A helical surface that mixes greasy and charged side chains poses a double problem: a binder has to cover the nonpolar patches without cutting the nearby charges off from water or from a partner. The target here, a DUF3791 domain-containing protein from Bacteroidales, presented such a surface to a 92-residue minibinder. Nothing was measured at the bench; the structures and all effects on binding were computed predictions.

The target sequence, possibly one domain of the full protein: MDKEIHNKVEYVVAIISEFAKAKHLTQSQAFRYLRRFKGISLINLHYNIMHTLRMEDVLDDLTAYCRRQGGAIA

The starting binder: SNEGELVTYQEIVEAAEELEELVRKKIPSPEVRRQAIDLFRSILREMRKKIEEEIGPEEVDDRPELLSEDGKRLARDFKEFLEEQKALLEAQ

The binder met the target mainly through its second and fourth helices. Each variant was made from, and compared with, the baseline, meaning the best design up to that point.

The first variant, Phe81Met, changed a helix 4 residue whose ring rested against the target's Val12, Ile16 and Phe31. The calculation strongly disfavored it. No reliable bound arrangement emerged, so the methionine's contacts could not be read. Methionine is hydrophobic too, which suggested that this patch needed the breadth and rigidity of a ring.

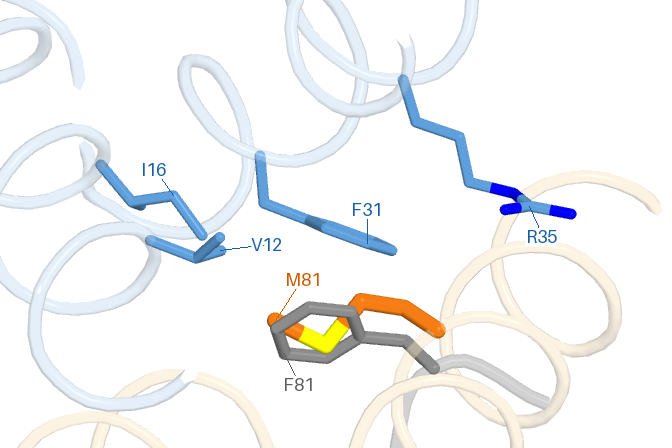
The binder's Phe81Met edit, with the old side chain in gray, the new one in orange, and target residues Val12, Ile16, Phe31 and Arg35 in blue. Dashes in these pictures mark polar contacts in a single prediction; a bond that most other predictions lack is treated as absent in the text.

Near the end of helix 4, Ala91Ser replaced an alanine that only grazed the target's Asp2 and Ile5. The calculation was indifferent, and the alanine stayed. Serine still brushed Ile5, and at such a peripheral position its hydroxyl could probably remain in water at little cost.

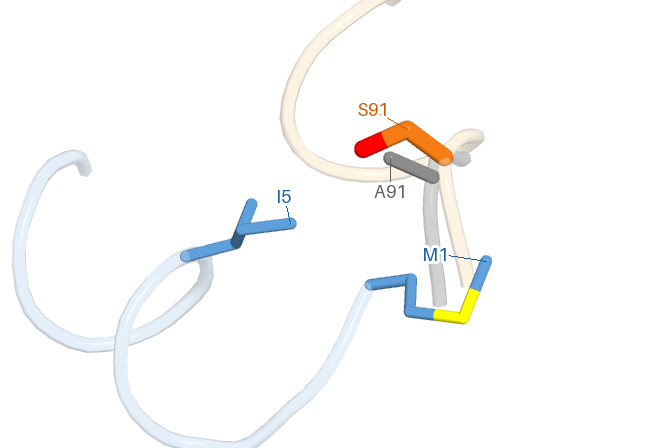
Ala91Ser in the binder, beside target residues Met1 and Ile5.

In helix 2, Leu39Ile altered a leucine that lay against the target's Val13, Ile16 and Gln27. This variant was disfavored, and it could not be placed on the target with confidence. The two side chains are isomers, so shape was the likely issue: isoleucine branches next to the backbone and fills space differently.

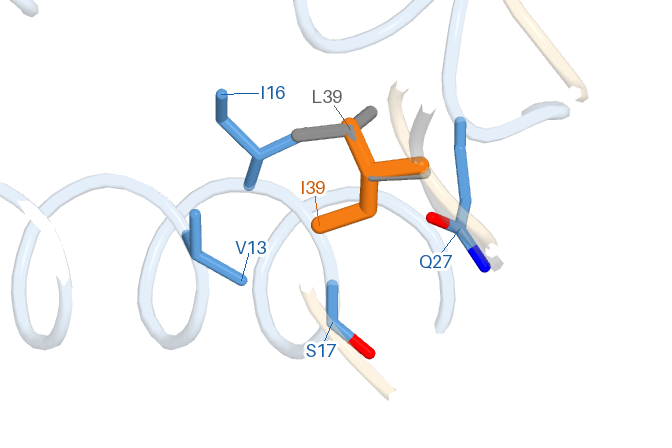
Leu39Ile in the binder, with target residues Val13, Ile16, Ser17 and Gln27.

Ser42Gln lengthened a helix 2 side chain that had been hydrogen-bonded to the backbone of the target's Ser28. The calculation disfavored the edit and left the binding geometry uncertain. A serine that reaches a partner's backbone implies a close approach, which may have left too little room for glutamine.

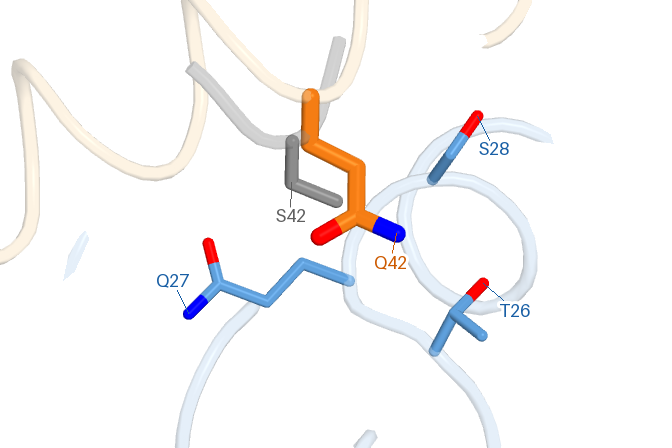
The binder edit Ser42Gln near target residues Thr26, Gln27 and Ser28.

Gln85Tyr put an aromatic ring on helix 4, where glutamine had made only glancing contact with the target's Val9. It was heavily disfavored. With no dependable model of the complex, crowding by the rigid ring was only a guess at the cause. The starting design remained the baseline.

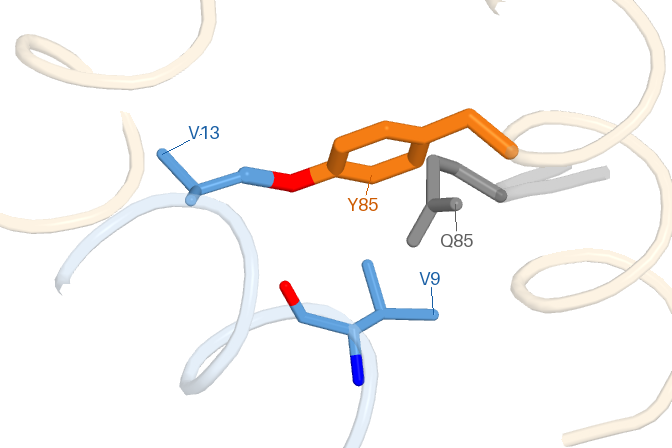
Gln85Tyr in the binder, alongside target residues Val9 and Val13.

Lys50Glu reversed the charge of a helix 2 residue that had no lasting contact with the target. The calculation strongly favored it, and this variant became the baseline. Glu50 formed a salt bridge with the target's Arg32, which gave up its bridge to the binder's Asp70. Along helix 4, Leu74, Gln85 and Leu88 also settled against the target's Phe31, Val9 and Lys8, respectively. Exchanging a positive charge near the arginine for a negative one probably turned repulsion into attraction and helped seat the binder more closely.

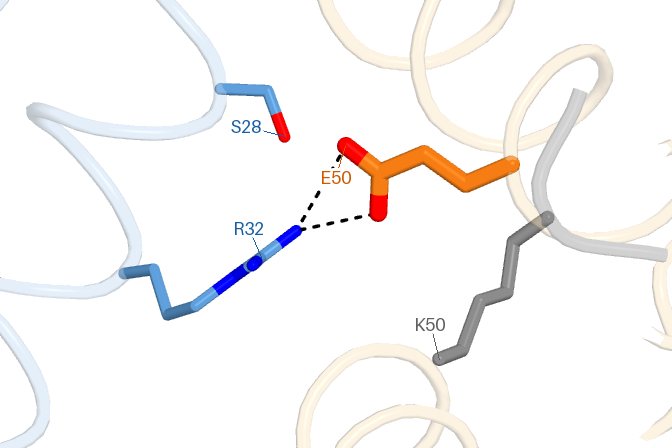
Lys50Glu in the binder, with target residues Ser28 and Arg32.

With Glu50 in place, Gln85Met changed the glutamine that now leaned on the target's Val9. The variant was disfavored. Methionine reached both Val9 and Val12 of the target, but the binder lost a hydrogen bond from Ser42 to the target's Gln27, as well as the contact between Leu74 and the target's Phe31. The local gain may have been paid for elsewhere. Like tyrosine, methionine was more hydrophobic than glutamine and served less well here.

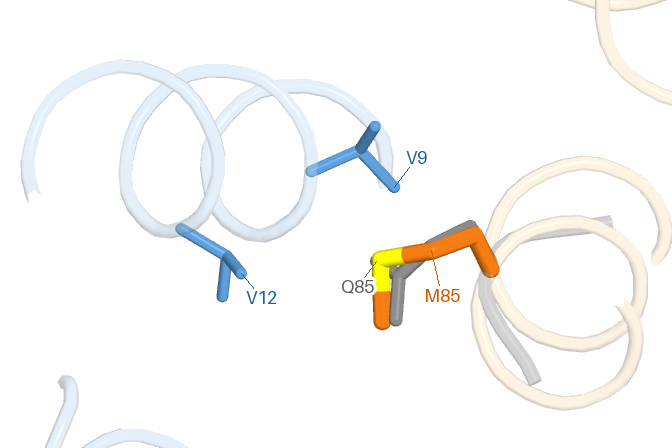
The binder edit Gln85Met beside target residues Val9 and Val12.

Ile43Phe enlarged a helix 2 residue nestled among the target's Gln27, Ser28 and Phe31. The calculation disfavored this by a wide margin. The ring kept those neighbors and added the target's Ile16, while the binder's Glu46 and Phe81 lost their packing against the target's Thr26 and Ile40, respectively. Isoleucine probably filled the space already, so that a larger group acted as a wedge.

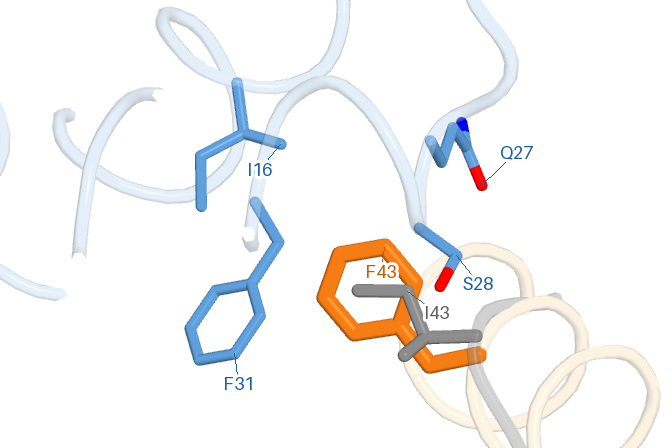
Ile43Phe in the binder, among target residues Ile16, Gln27, Ser28 and Phe31.

In the loop after helix 1, Ile27Lys placed a positive charge where isoleucine had lain against the target's Glu10. It was strongly disfavored. Lysine formed neither a salt bridge nor any other persistent contact, and the binder shifted on the target. Glutamate has a hydrocarbon stem as well as a charged tip, and a nonpolar residue resting there apparently held the loop better than a flexible, well-hydrated lysine.

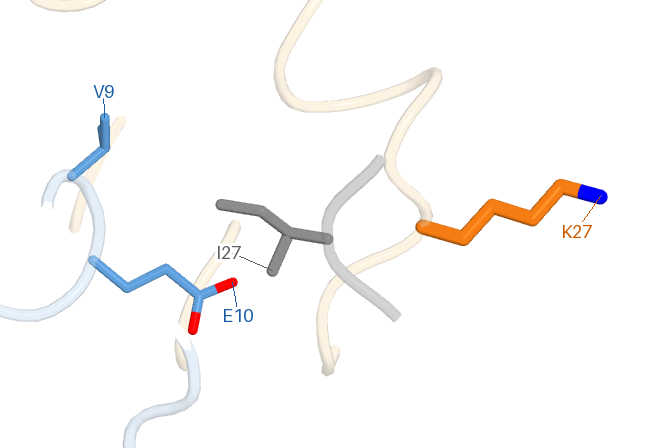
Ile27Lys in the binder, near target residues Val9 and Glu10.

Phe81Thr returned to the helix 4 ring, which in this baseline touched the target's Val12, Ile16, Phe31 and Ile40. The calculation sharply disfavored it and gave no trustworthy placement of the binder. Threonine is short, partly polar and a poor helix former. Together with the methionine result, this pointed to a need for a large aromatic surface.

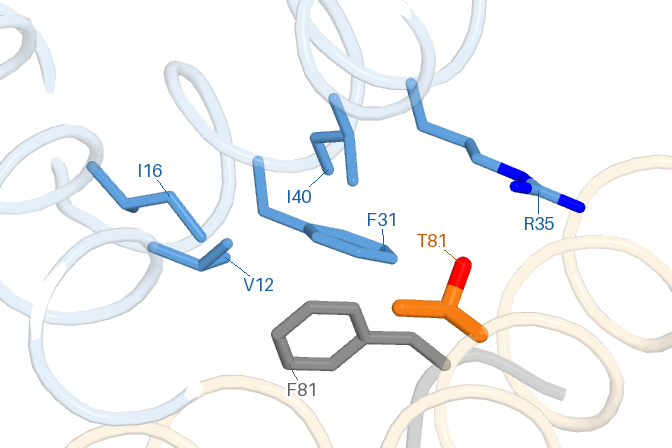
The binder edit Phe81Thr with target residues Val12, Ile16, Phe31, Arg35 and Ile40.

Phe40Leu trimmed a helix 2 residue in contact with the target's Val13. This edit was strongly disfavored. Leucine made no sustained contact with the target, and the binder's Leu74 came away from the target's Phe31. The smaller side chain probably could not span the gap, showing how much can depend on a modest-looking contact.

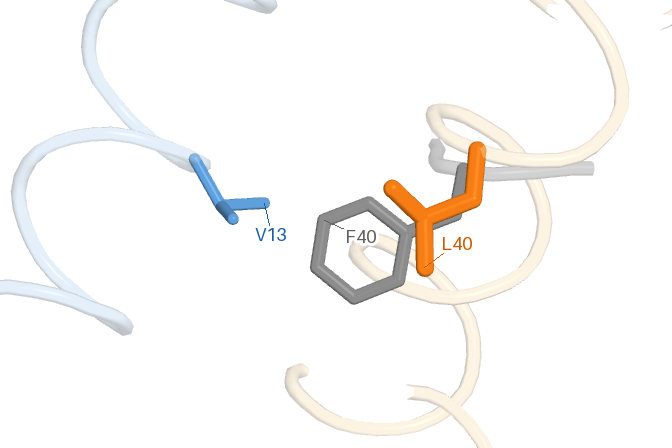
Phe40Leu in the binder, next to target residue Val13.

On helix 4, Leu74Phe enlarged a residue that sat against the target's Phe31 and Arg32. The calculation favored it, and it joined Glu50 in the new baseline. Phe74 kept the same partners, and the binder's Leu88 gained contact with the target's Ile5, although the binder's Glu46 lost its hydrogen bond and packing with the target's Thr26. A flat ring can pair well with both another aromatic group and an arginine, which may have outweighed that loss.

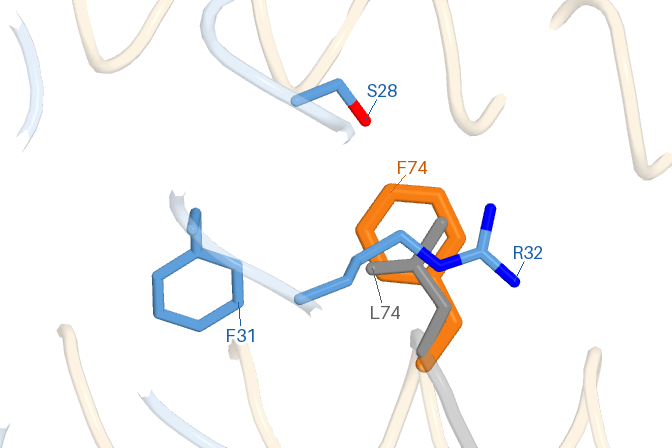
Leu74Phe in the binder, with target residues Ser28, Phe31 and Arg32.

Ile27Phe tried a ring in place of the loop isoleucine, which still touched the target's Glu10. The variant came out about level with the baseline and was not kept. Phenylalanine retained Glu10 and reached the target's Val9, while the binder's Leu89 parted from the target's His6. Set beside the lysine result, this suggested that nonpolar character mattered more here than exact shape.

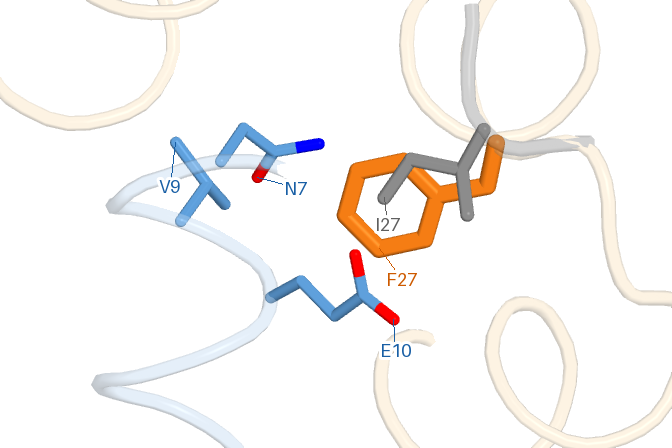
The binder edit Ile27Phe near target residues Asn7, Val9 and Glu10.

Val32Tyr changed a helix 2 residue that also lay against the target's Glu10. The calculation neither favored nor disfavored it, so valine stayed. Tyrosine held on to Glu10 and extended to the target's Ile5, but the binder's Leu89 again lost the target's His6. There seemed to be room for a large side chain, with gain and loss roughly cancelling.

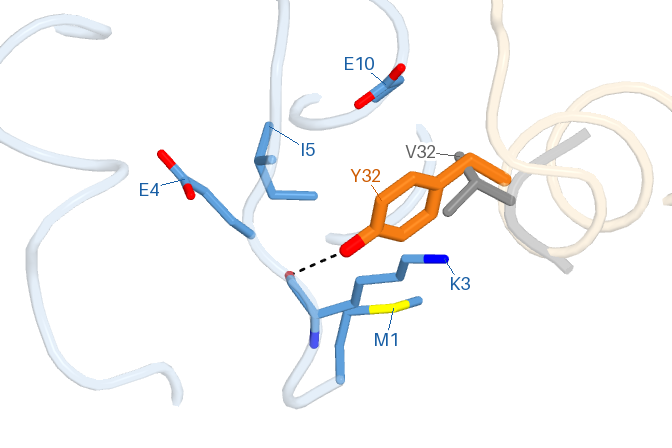
Val32Tyr in the binder, with target residues Met1, Lys3, Glu4, Ile5 and Glu10.

Phe78Val shrank a helix 4 residue whose ring met the target's Phe31. It was heavily disfavored. Valine still touched Phe31, and the only contact lost was between the binder's Leu88 and the target's Ile5, so the contacts alone hardly explained so large an effect. Valine presumably buried less surface, and its branching near the backbone suits a helix poorly.

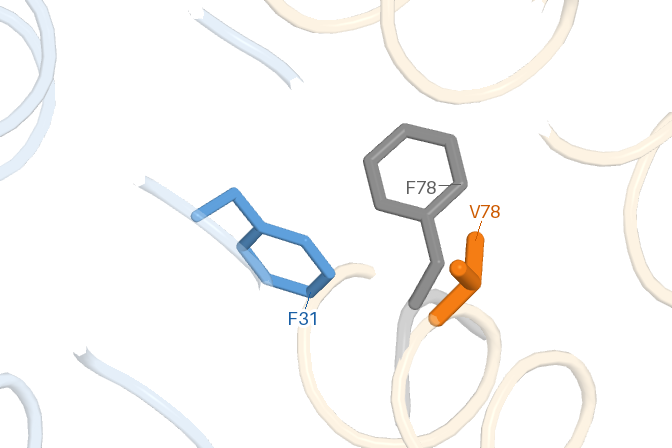
Phe78Val in the binder, beside target residue Phe31.

Glu80His replaced a helix 4 glutamate that formed a salt bridge with the target's Arg35. The result was essentially neutral, and the baseline stood. Histidine only skimmed the arginine. The binder's Glu84 also paired with Arg35 in the baseline, which may have made this bridge dispensable.

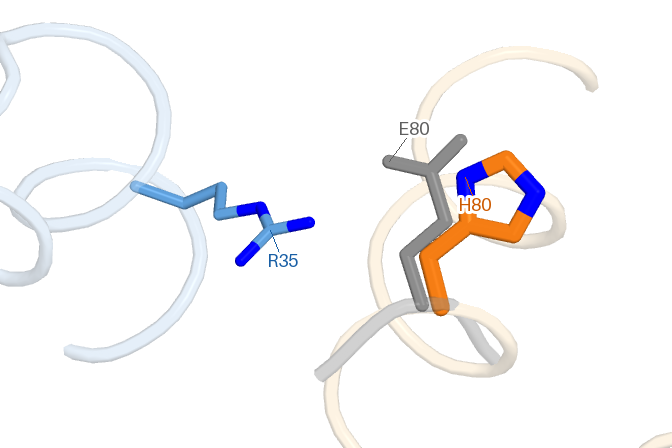
The binder edit Glu80His next to target residue Arg35.

Glu80Val exchanged the same salt-bridging glutamate for a small nonpolar residue. The calculation showed no real preference, and glutamate was retained. Valine made only faint contact with the target's Arg35. That such different replacements were tolerated suggested that the position added little to predicted binding.

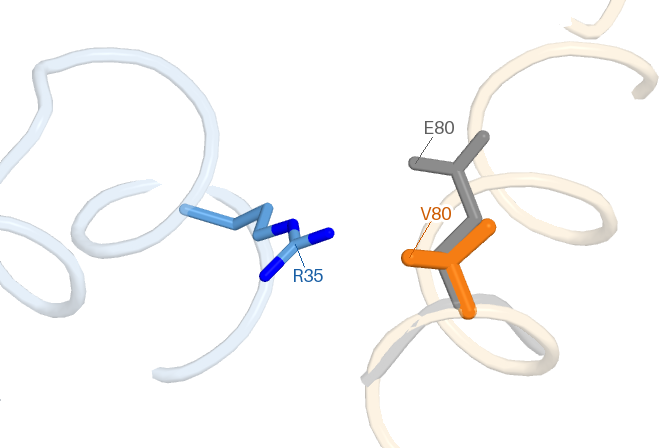
Glu80Val in the binder, with target residue Arg35.

The best design of the series was therefore Lys50Glu+Leu74Phe, which the calculation strongly favored over the start and whose interface was modelled with confidence.

Its sequence: SNEGELVTYQEIVEAAEELEELVRKKIPSPEVRRQAIDLFRSILREMRKEIEEEIGPEEVDDRPELLSEDGKRFARDFKEFLEEQKALLEAQ

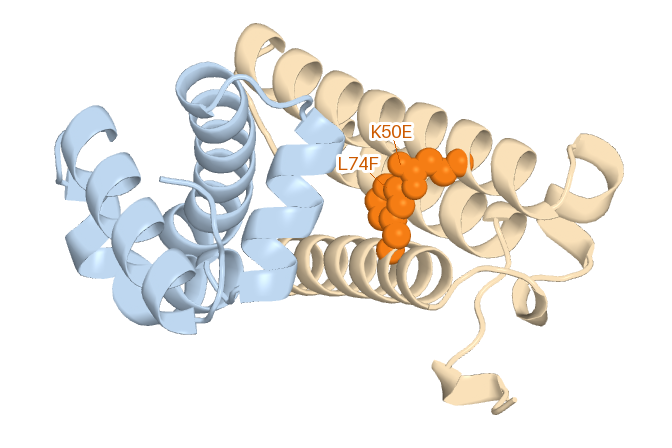
The whole final complex, with the target in pale blue, the binder in pale orange, and the side chains changed by Lys50Glu+Leu74Phe as orange spheres.

Taken together, the predictions favored a binder with an aromatic core. On helix 4, Phe74, Phe78 and Phe81 gathered around the target's Phe31, with Phe81 also covering the target's Val12, Ile16 and Ile40, while Phe40 on helix 2 reached the target's Val13. At each of these positions phenylalanine did better than the smaller alternatives tried. Around that core, fit appeared to count for more than bulk: the binder was better served by leucine at 39, a small serine at 42, isoleucine at 43 and a polar glutamine at 85.

Among the charges, the predictions favored an acidic side chain at binder position 50, facing the target's Arg32, whereas the bridge from position 80 to the target's Arg35 was optional with Glu84 present. Binder position 27 accepted either nonpolar residue tried, and positions 32 and 91 tolerated their edits without benefit. The changes to avoid, by these predictions, were shrinking the core rings, reshaping Leu39, enlarging positions 42 or 43, making position 85 more hydrophobic, and placing lysine at 50 or at 27, even though the latter lay beside a target glutamate.